Nanobody variants against an Amycolatopsis beta/gamma crystallin domain protein

Target sequence: MSIVIPVGVAEATDIVPCAGRDDFLNITVHPINDSSYEQCFANAGVHSVYNKWGNGGAMWLDKFWTGNNRVQWYGDGRWQPENPVDKWVLFSFPGHPGGVRIEQIRIL

Starting nanobody (VHH) sequence: QVKLQQSGGGLVQPGGSLRLSCAASESISYGNAMGWYRQAPGNQRELVATIGFRGYPNYADSVKGRFTISRDNAKNTVYLQMNNLEPGDTAVYYCNLKKEATSSSPPEYWGQGTQVTVSS

The two are predicted to dock like this:
């Protein structure tokens, strides 16, 4: 009996190991009043952003690196930015030291 | 305003090697993405190689194993070592810098372009 799990791609999940790679979408997020951590994504589509240590609760986006992806995030009732962030960009929020609200992230 | 000054390039026979350099007028950091693009006549500008905020290089499939991108932050310079050149590599090569973005249009800078011609 064999089970084949693709290496380097989490095809049944939204999240992949970052593994120090720059070609994945890499988001830095935190739950309210908790430490920031990184999550990485490799596949096109809409991915839910939730606290990996628990259920529910608002998540906050501190910054993201697009890698080989064009990216938008959903927060505060809208997809933003209107024109997606291009590949190979580090995006940050200097006007929002605590980050911005995030519920989903999209790879186009 | 960042200026990118390119050097290198020229005419080389198939199988030859060239090294391109791109010096930035400001300090480059891991928060800034740098890369090389190329454009042949009649074609769109295409990505050749990038080196991003963690220093991990990424390459177009057509150049993997032949080209190497590297970055020297102390000299504010990115390099492209091009080995085993083929006629299909003939193009104008452009250095690119993308600064950290705070809107959908990050500050982006291009070098002046360097002609590479691979011909026997």
């Amino acid at each position: 009996m064999s089970i084949v799990i693709p290496v380097g791609v989490a095809e049944a999940t939204d999240i992949v190991p970052c593994a120090g790679r720059d070609d994945f979408l890499n988001i830095t997020v935190h739950p309210i009043n908790d430490s920031s951590y990184e999550q990485c994504f490799a596949n096109a589509g809409v991915h839910s952003v939730y606290n990996k240590w628990g259920n529910g609760g608002a998540m906050w986006l501190d910054k993201f690196w697009t890698g080989n992806n064009r990216v938008q995030w959903y927060g505060d009732g809208r997809w933003q930015p209107e024109n997606p962030v291009d590949k190979w960009v580090l995006f940050s929020f200097p006007g929002h030291p605590g980050g911005v609200r995030i519920e989903q992230i999209r790879i186009l | 305003q960042v200026k990118l000054q390119q050097s290198g390039g020229g005419l080389v026979q198939p199988g030859g090697s060239l090294r391109l350099s791109c010096a930035a007028s400001e300090s480059i950091s891991y928060g800034n993405a740098m890369g090389w693009y190329r454009q042949a006549p009649g074609n769109q500008r295409e990505l050749v190689a990038t080196i991003g905020f963690r220093g991990y290089p990424n390459y177009a499939d057509s150049v993997k194993g032949r080209f190497t991108i590297s970055r020297d932050n102390a000299k504010n310079t990115v390099y492209l070592q091009m080995n085993n050149l083929e006629p299909g590599d003939t193009a104008v090569y452009y250095c690119n810098l993308k600064k950290e973005a705070t809107s959908s249009s990050p500050p982006e800078y291009w070098g002046q372009g360097t002609q590479v011609t691979v011909s026997s």

The target is a Streptomyces killer toxin-like beta/gamma crystallin domain-containing protein from an unclassified Amycolatopsis. The site comprises its Gly20 to Asp23 loop, strand residues Asn26, Glu38, Lys63 and Trp65, and a largely hydrophobic loop stretch from Val85 to Ser92, with Pro94. Initially, the binder's CDR2 meets the region around Asp22 and Glu38, CDR3 follows the hydrophobic stretch, and CDR1, CDR2 and framework residues cover Trp65 and Trp88.

All structures and binding effects here are computed rather than measured, and they may be mistaken. Numbering is sequential along each chain, not by an antibody scheme. Each variant is compared with the parent sequence, meaning the best design so far, and its swaps carry forward only where stated.

1. Together, p.Glu100Lys and p.Ser103Gly in CDR3 reduce predicted binding. Lys100 still lies against target Leu90 and Ser92 but lacks glutamate's hydrogen bond to Ser92, while position 103 only grazes the target in either form. Binder Lys98 also loses its salt bridge to target Asp86 and its hydrogen bond to the Lys87 backbone. Charge reversal is a plausible cause, though the swaps are not separated.

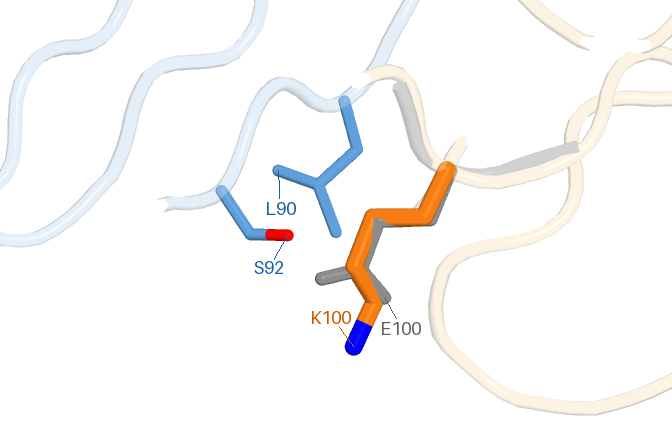
The p.Glu100Lys swap, with the old side chain in gray, the new one in orange, and target Leu90 and Ser92 in blue. Only one of the repeated predictions is pictured each time, with dashes for its possible hydrogen bonds; the text goes by what most predictions agree on, which may be fewer bonds.

2. In CDR2, p.Gly55Ile gives a predicted loss. Gly55 makes a backbone hydrogen bond to target Asp22, whereas isoleucine finds no lasting contact, and binder Arg54 loses its own backbone bond to Asp22. A branched side chain probably disfavors a loop shape that glycine adopts easily.

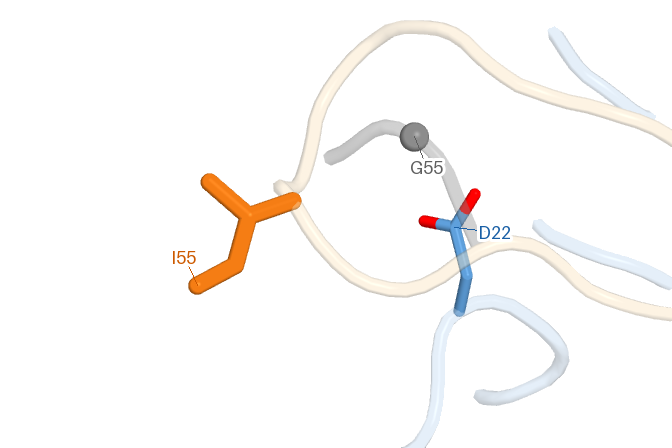
The p.Gly55Ile swap beside target Asp22.

3. The CDR2 swap p.Arg54Asn is expected to reduce affinity. Arginine rests against target Gly20 and Asp22 and forms a salt bridge with Glu38. Asparagine keeps the Asp22 contacts and adds a hydrogen bond there, but this apparently cannot compensate for losing Gly20 and Glu38 with a short, neutral side chain.

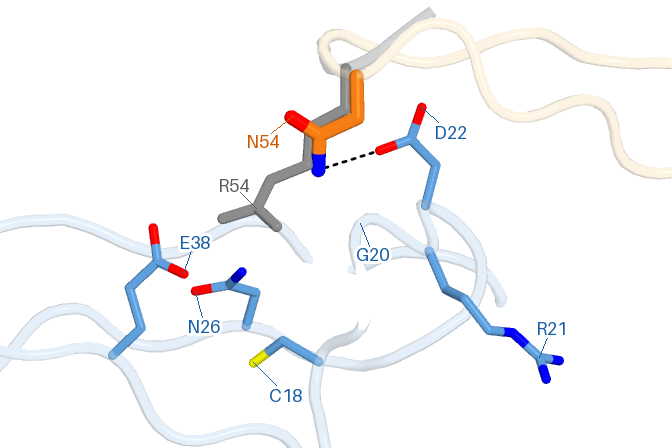
The p.Arg54Asn swap among target residues including Gly20, Asp22 and Glu38.

4. With p.Ala101Tyr in CDR3, predicted binding is reduced. Both residues pair their backbone with that of target Leu90 and Ser92 and touch Phe91. Tyrosine adds a backbone bond to Ser92, and binder Tyr56 reaches target Gly20, but binder Lys98 loses its salt bridge to Asp86. These mixed changes do not clearly explain the result.

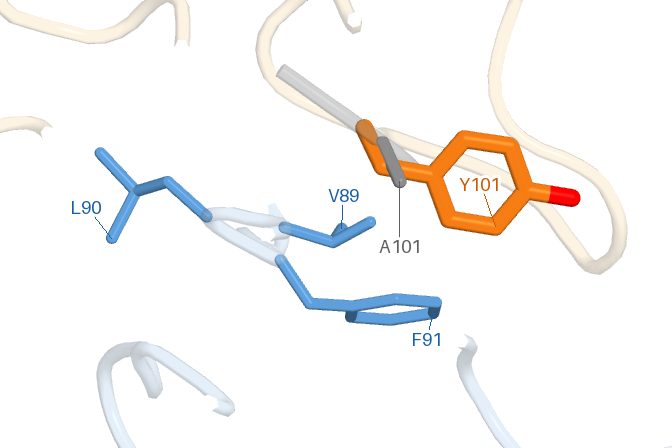
The p.Ala101Tyr swap with target Val89, Leu90 and Phe91.

5. In CDR1, p.Asn32Thr gives a predicted gain and enters the parent sequence. Neither residue contacts the target consistently, but binder Tyr30 now meets target Leu90, and binder Gly52 gains a backbone hydrogen bond to Asp22. The benefit seems indirect, perhaps because the branched threonine repositions the nearby loops.

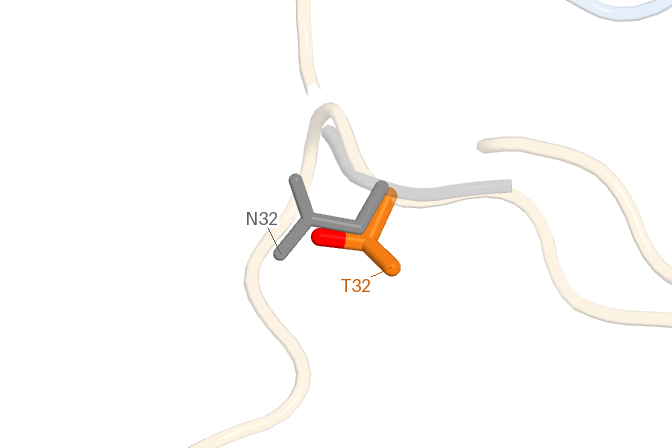
The p.Asn32Thr swap, with no target residue near enough to draw.

6. A variant carrying p.Glu100Tyr in CDR3 is far less likely to bind, by the model. Tyrosine retains target Leu90 but loses both the packing and the hydrogen bond at Ser92. The binder's new Tyr30 and Gly52 contacts disappear, as does that of Ser104 with target Pro81. The bulky ring may unsettle the wider interface.

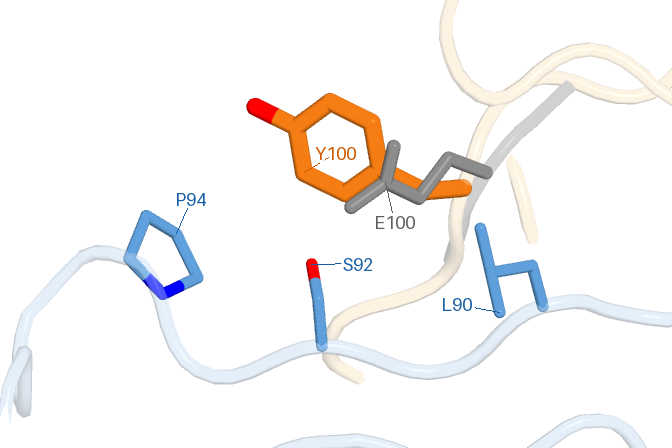
The p.Glu100Tyr swap with target Leu90, Ser92 and Pro94.

7. Combining p.Tyr56His in CDR2 with p.Ser104Gly in CDR3 improves predicted binding, and both are kept. Histidine preserves the packing and backbone bond at target Asp22 but leaves Arg21. Ser104 sits against target Pro81 and Asn83, whereas glycine merely brushes Pro81 and Phe91. Binder Phe53 gains target Leu90, while binder Gly52 and Arg54 lose their backbone bonds to Asp22. The contacts offer no clear explanation, and neither swap can be credited alone.

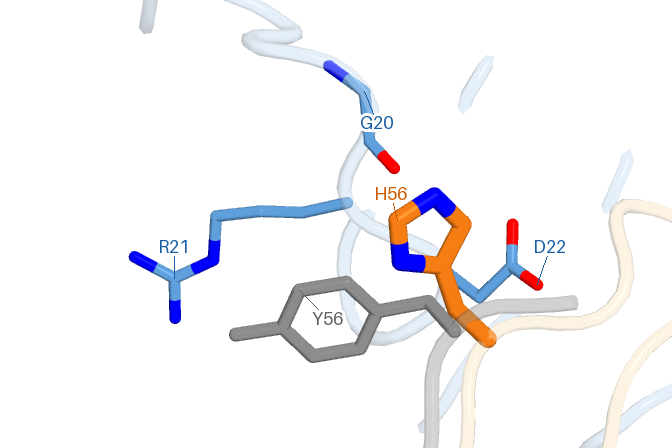
The p.Tyr56His swap beside target Gly20, Arg21 and Asp22.

8. Predicted binding is essentially unchanged by p.Lys99Arg in CDR3, so lysine stays. Neither side chain engages the target steadily. CDR2 regains backbone bonds to target Asp22 and contact with Gly20, while binder Phe53 leaves Leu90 and binder Lys98 releases Asp86 and Lys87. These shifts may cancel out.

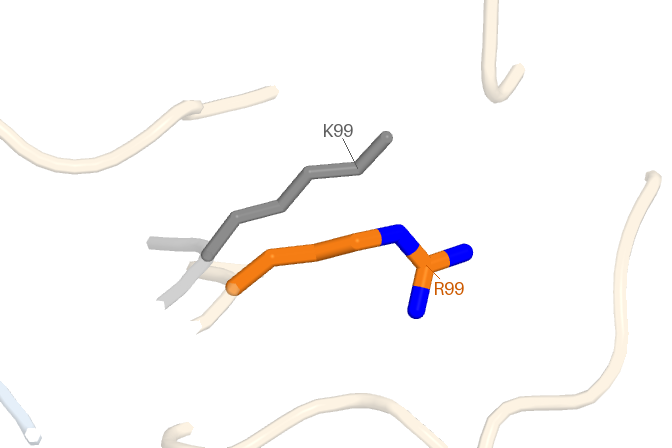
The p.Lys99Arg swap, with no target residue within drawing range.

9. Applied to the updated parent sequence, p.Arg54Asn in CDR2 again brings a predicted loss. The salt bridge to target Glu38 is exchanged for a hydrogen bond to Asp22. The same result in a different background suggests that the charge pair is the more valuable interaction.

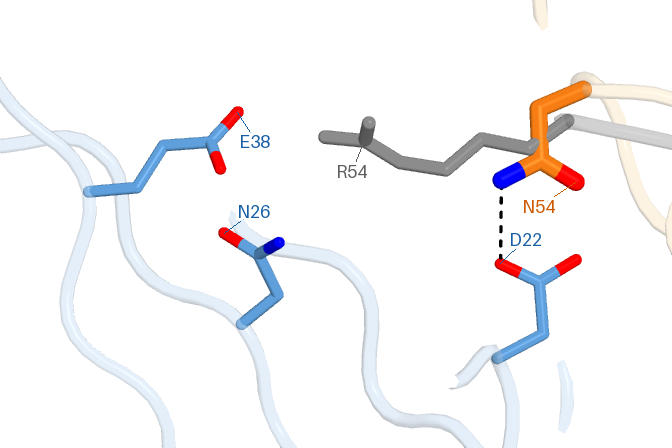
The p.Arg54Asn swap with target Asp22, Asn26 and Glu38.

10. The CDR2 swap p.Thr50Ser is expected to reduce affinity. Threonine presses against target Trp88, which serine hardly reaches. Both carry a hydroxyl, so threonine's methyl group probably supplies the useful contact with the aromatic side chain.

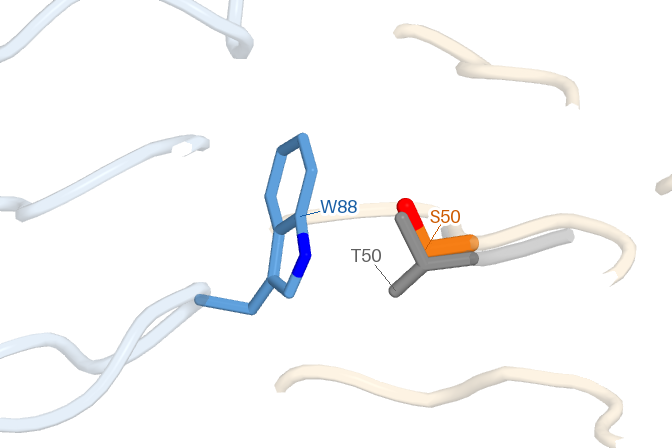
The p.Thr50Ser swap next to target Trp88.

11. The CDR3 swap p.Pro106Phe is expected to enhance affinity and joins the parent sequence. Proline touches target Val89, whereas phenylalanine settles against Val85 and Phe91, a nonpolar patch that plausibly suits its ring. Binder Gly52, Arg54 and Gly55 also gain backbone bonds to target Asp22, so some benefit may arise at a distance.

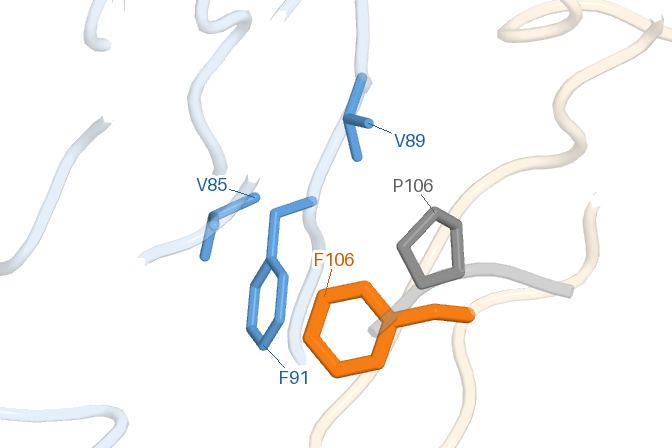
The p.Pro106Phe swap with target Val85, Val89 and Phe91.

12. At the same position, p.Phe106Leu reduces predicted binding. Leucine contacts target Val89 in place of Val85 and Phe91, and CDR2 loses part of its hold on Asp22. Hydrophobicity alone appears insufficient, and the shorter side chain may lack the necessary reach.

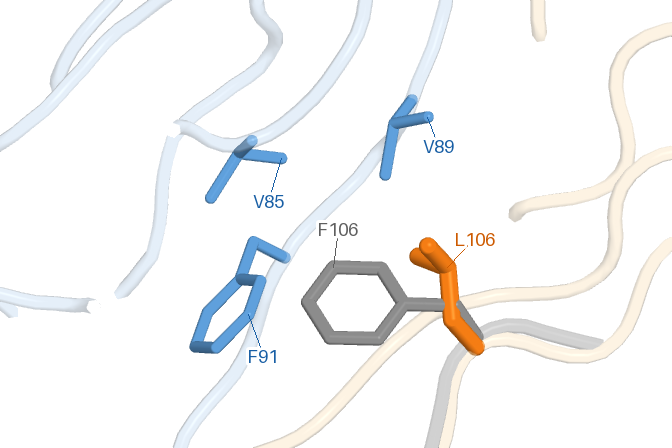
The p.Phe106Leu swap with target Val85, Val89 and Phe91.

13. With p.Ala101Asn in CDR3, the nanobody is less likely to bind, by the model. Asparagine keeps the backbone pairing and the contact with target Phe91, and adds Val89. However, binder Phe106 leaves target Val85 and Phe91, and binder Glu108 approaches the similarly charged target Asp86. Alongside the tyrosine result, this suggests that larger side chains here disturb other CDR3 contacts.

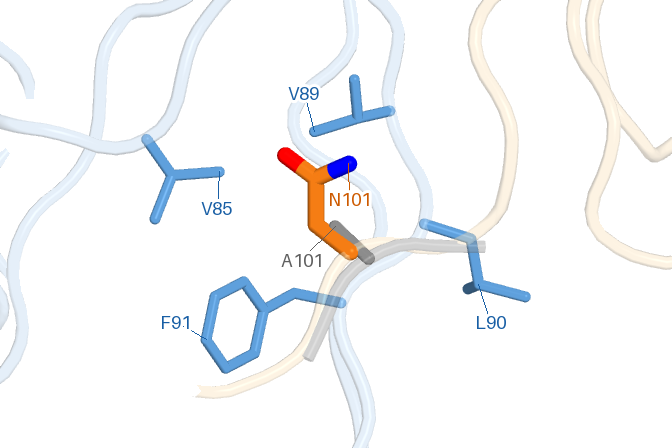
The p.Ala101Asn swap with target Val85, Val89, Leu90 and Phe91.

14. In CDR3, p.Lys98Ile produces a large predicted loss. Lysine donates a hydrogen bond to the backbone of target Lys87, next to acidic Asp86, while the variant cannot be placed reliably on the target. Isoleucine's side chain offers neither a donor nor a charge. Variant 8 tolerates losing that bond, however, so the residue's shape or charge probably matters too.

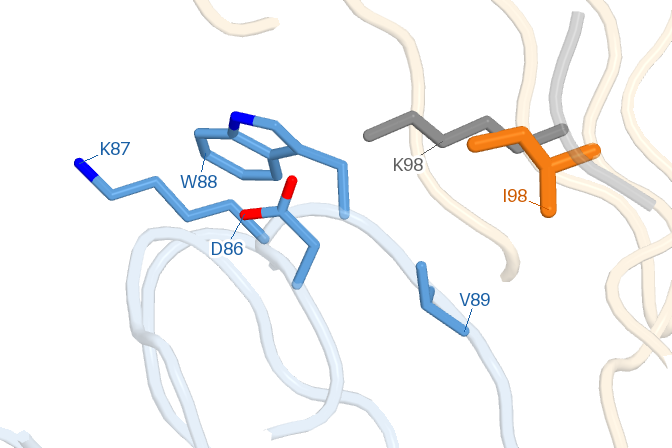
The p.Lys98Ile swap with target Asp86, Lys87, Trp88 and Val89.

15. Predicted binding is reduced by p.Arg54Ile in CDR2. Isoleucine preserves the packing against target Gly20 and Asp22 and the backbone bond to Asp22, but cannot pair with Glu38. Binder His56 also loses a contact with target Arg21 that the current parent sequence makes. Every replacement tried at position 54 removes the salt bridge, making that the likeliest cause.

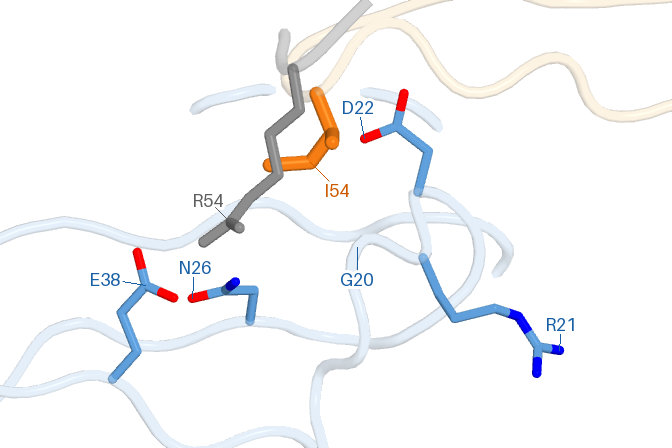
The p.Arg54Ile swap among target residues including Gly20, Asp22 and Glu38.

16. The CDR3 swap p.Phe106Met leaves predicted binding about the same, and phenylalanine stays. Methionine holds target Val85 without Phe91, and binder Arg54 and Gly55 lose contacts with target Asp22. Phenylalanine and methionine both reach Val85, unlike proline and leucine, which suggests that this is the contact that matters.

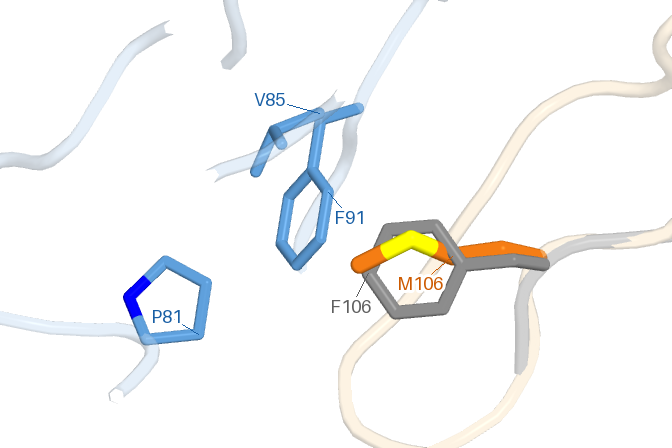
The p.Phe106Met swap with target Pro81, Val85 and Phe91.

17. Together, p.His56Arg in CDR2 and p.Glu100Trp in CDR3 are expected to reduce affinity sharply. In the parent sequence, His56 meets target Arg21 and Asp22, and Glu100 meets Leu90 and Ser92. The variant has no dependable bound arrangement from which to read new contacts. Repulsion from Arg21 or crowding by tryptophan could contribute, but neither is isolated.

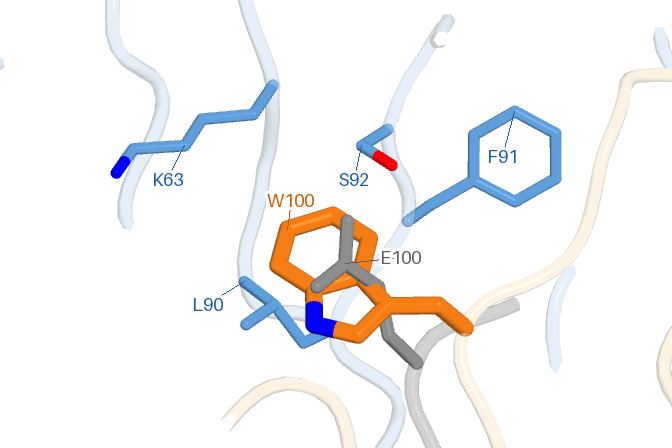
The p.Glu100Trp swap with target Lys63, Leu90, Phe91 and Ser92.

18. Pairing p.Asn58Lys in CDR2 with p.Glu100Asp in CDR3 greatly reduces predicted binding. Asn58 lies against target Trp88 and Glu100 bonds to target Ser92, but the variant's placement is too uncertain to assign contacts. Aspartate keeps the charge yet may be too short, and lysine may fit poorly beside tryptophan. Either swap could be responsible.

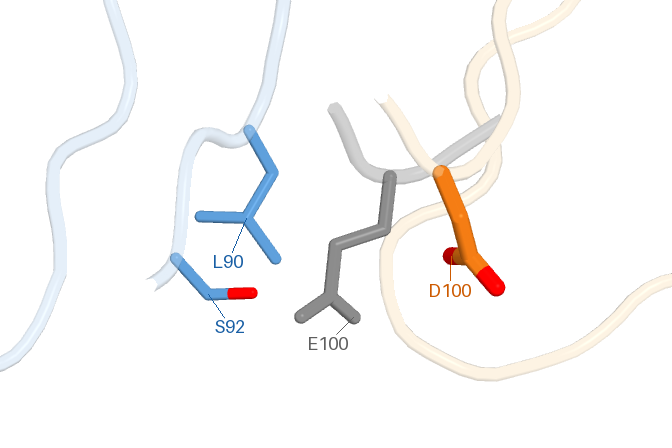
The p.Glu100Asp swap beside target Leu90 and Ser92, with the variant overlaid on the parent's pose.

The best design overall is variant 11, which carries p.Asn32Thr, p.Tyr56His, p.Ser104Gly and p.Pro106Phe. Its predicted binding is much improved over the start, and its interface is modelled with confidence.

Final sequence: QVKLQQSGGGLVQPGGSLRLSCAASESISYGTAMGWYRQAPGNQRELVATIGFRGHPNYADSVKGRFTISRDNAKNTVYLQMNNLEPGDTAVYYCNLKKEATSGSFPEYWGQGTQVTVSS

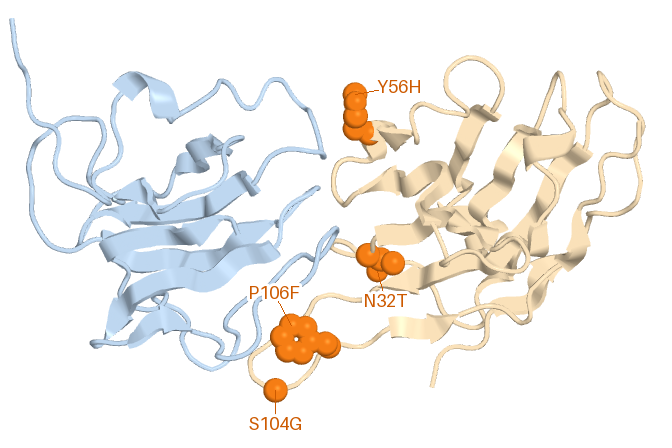
The whole final complex, with the target in pale blue, the binder in pale orange, and side chains that differ from the start as orange spheres.

The predictions favor a binder that engages the target's acidic patch, its tryptophans and its hydrophobic loop together. In CDR2, they favor a long, positive Arg54 for target Glu38, a flexible Gly55 in the backbone that bonds to Asp22, and the methyl-bearing Thr50 against Trp88. Binder Leu47 and Asn58 also cover Trp88, Ala33 and Phe53 cover Trp65, and Tyr30 meets Lys63 and Leu90, though none of these is varied alone.

In CDR3, the predictions favor Lys98 beside the target's Lys87 backbone, Glu100 bonding to Ser92, a small Ala101 where the backbones pair, and a long hydrophobic residue at 106, phenylalanine or methionine, that reaches Val85. Binder Thr32 appears to help indirectly, and His56 and Gly104 are supported only as a pair. The predictions argue against removing the positive side chains at 54 or 98, enlarging 55 or 101, trimming 50, using leucine or proline at 106, or replacing Glu100, although only tyrosine is tested there on its own.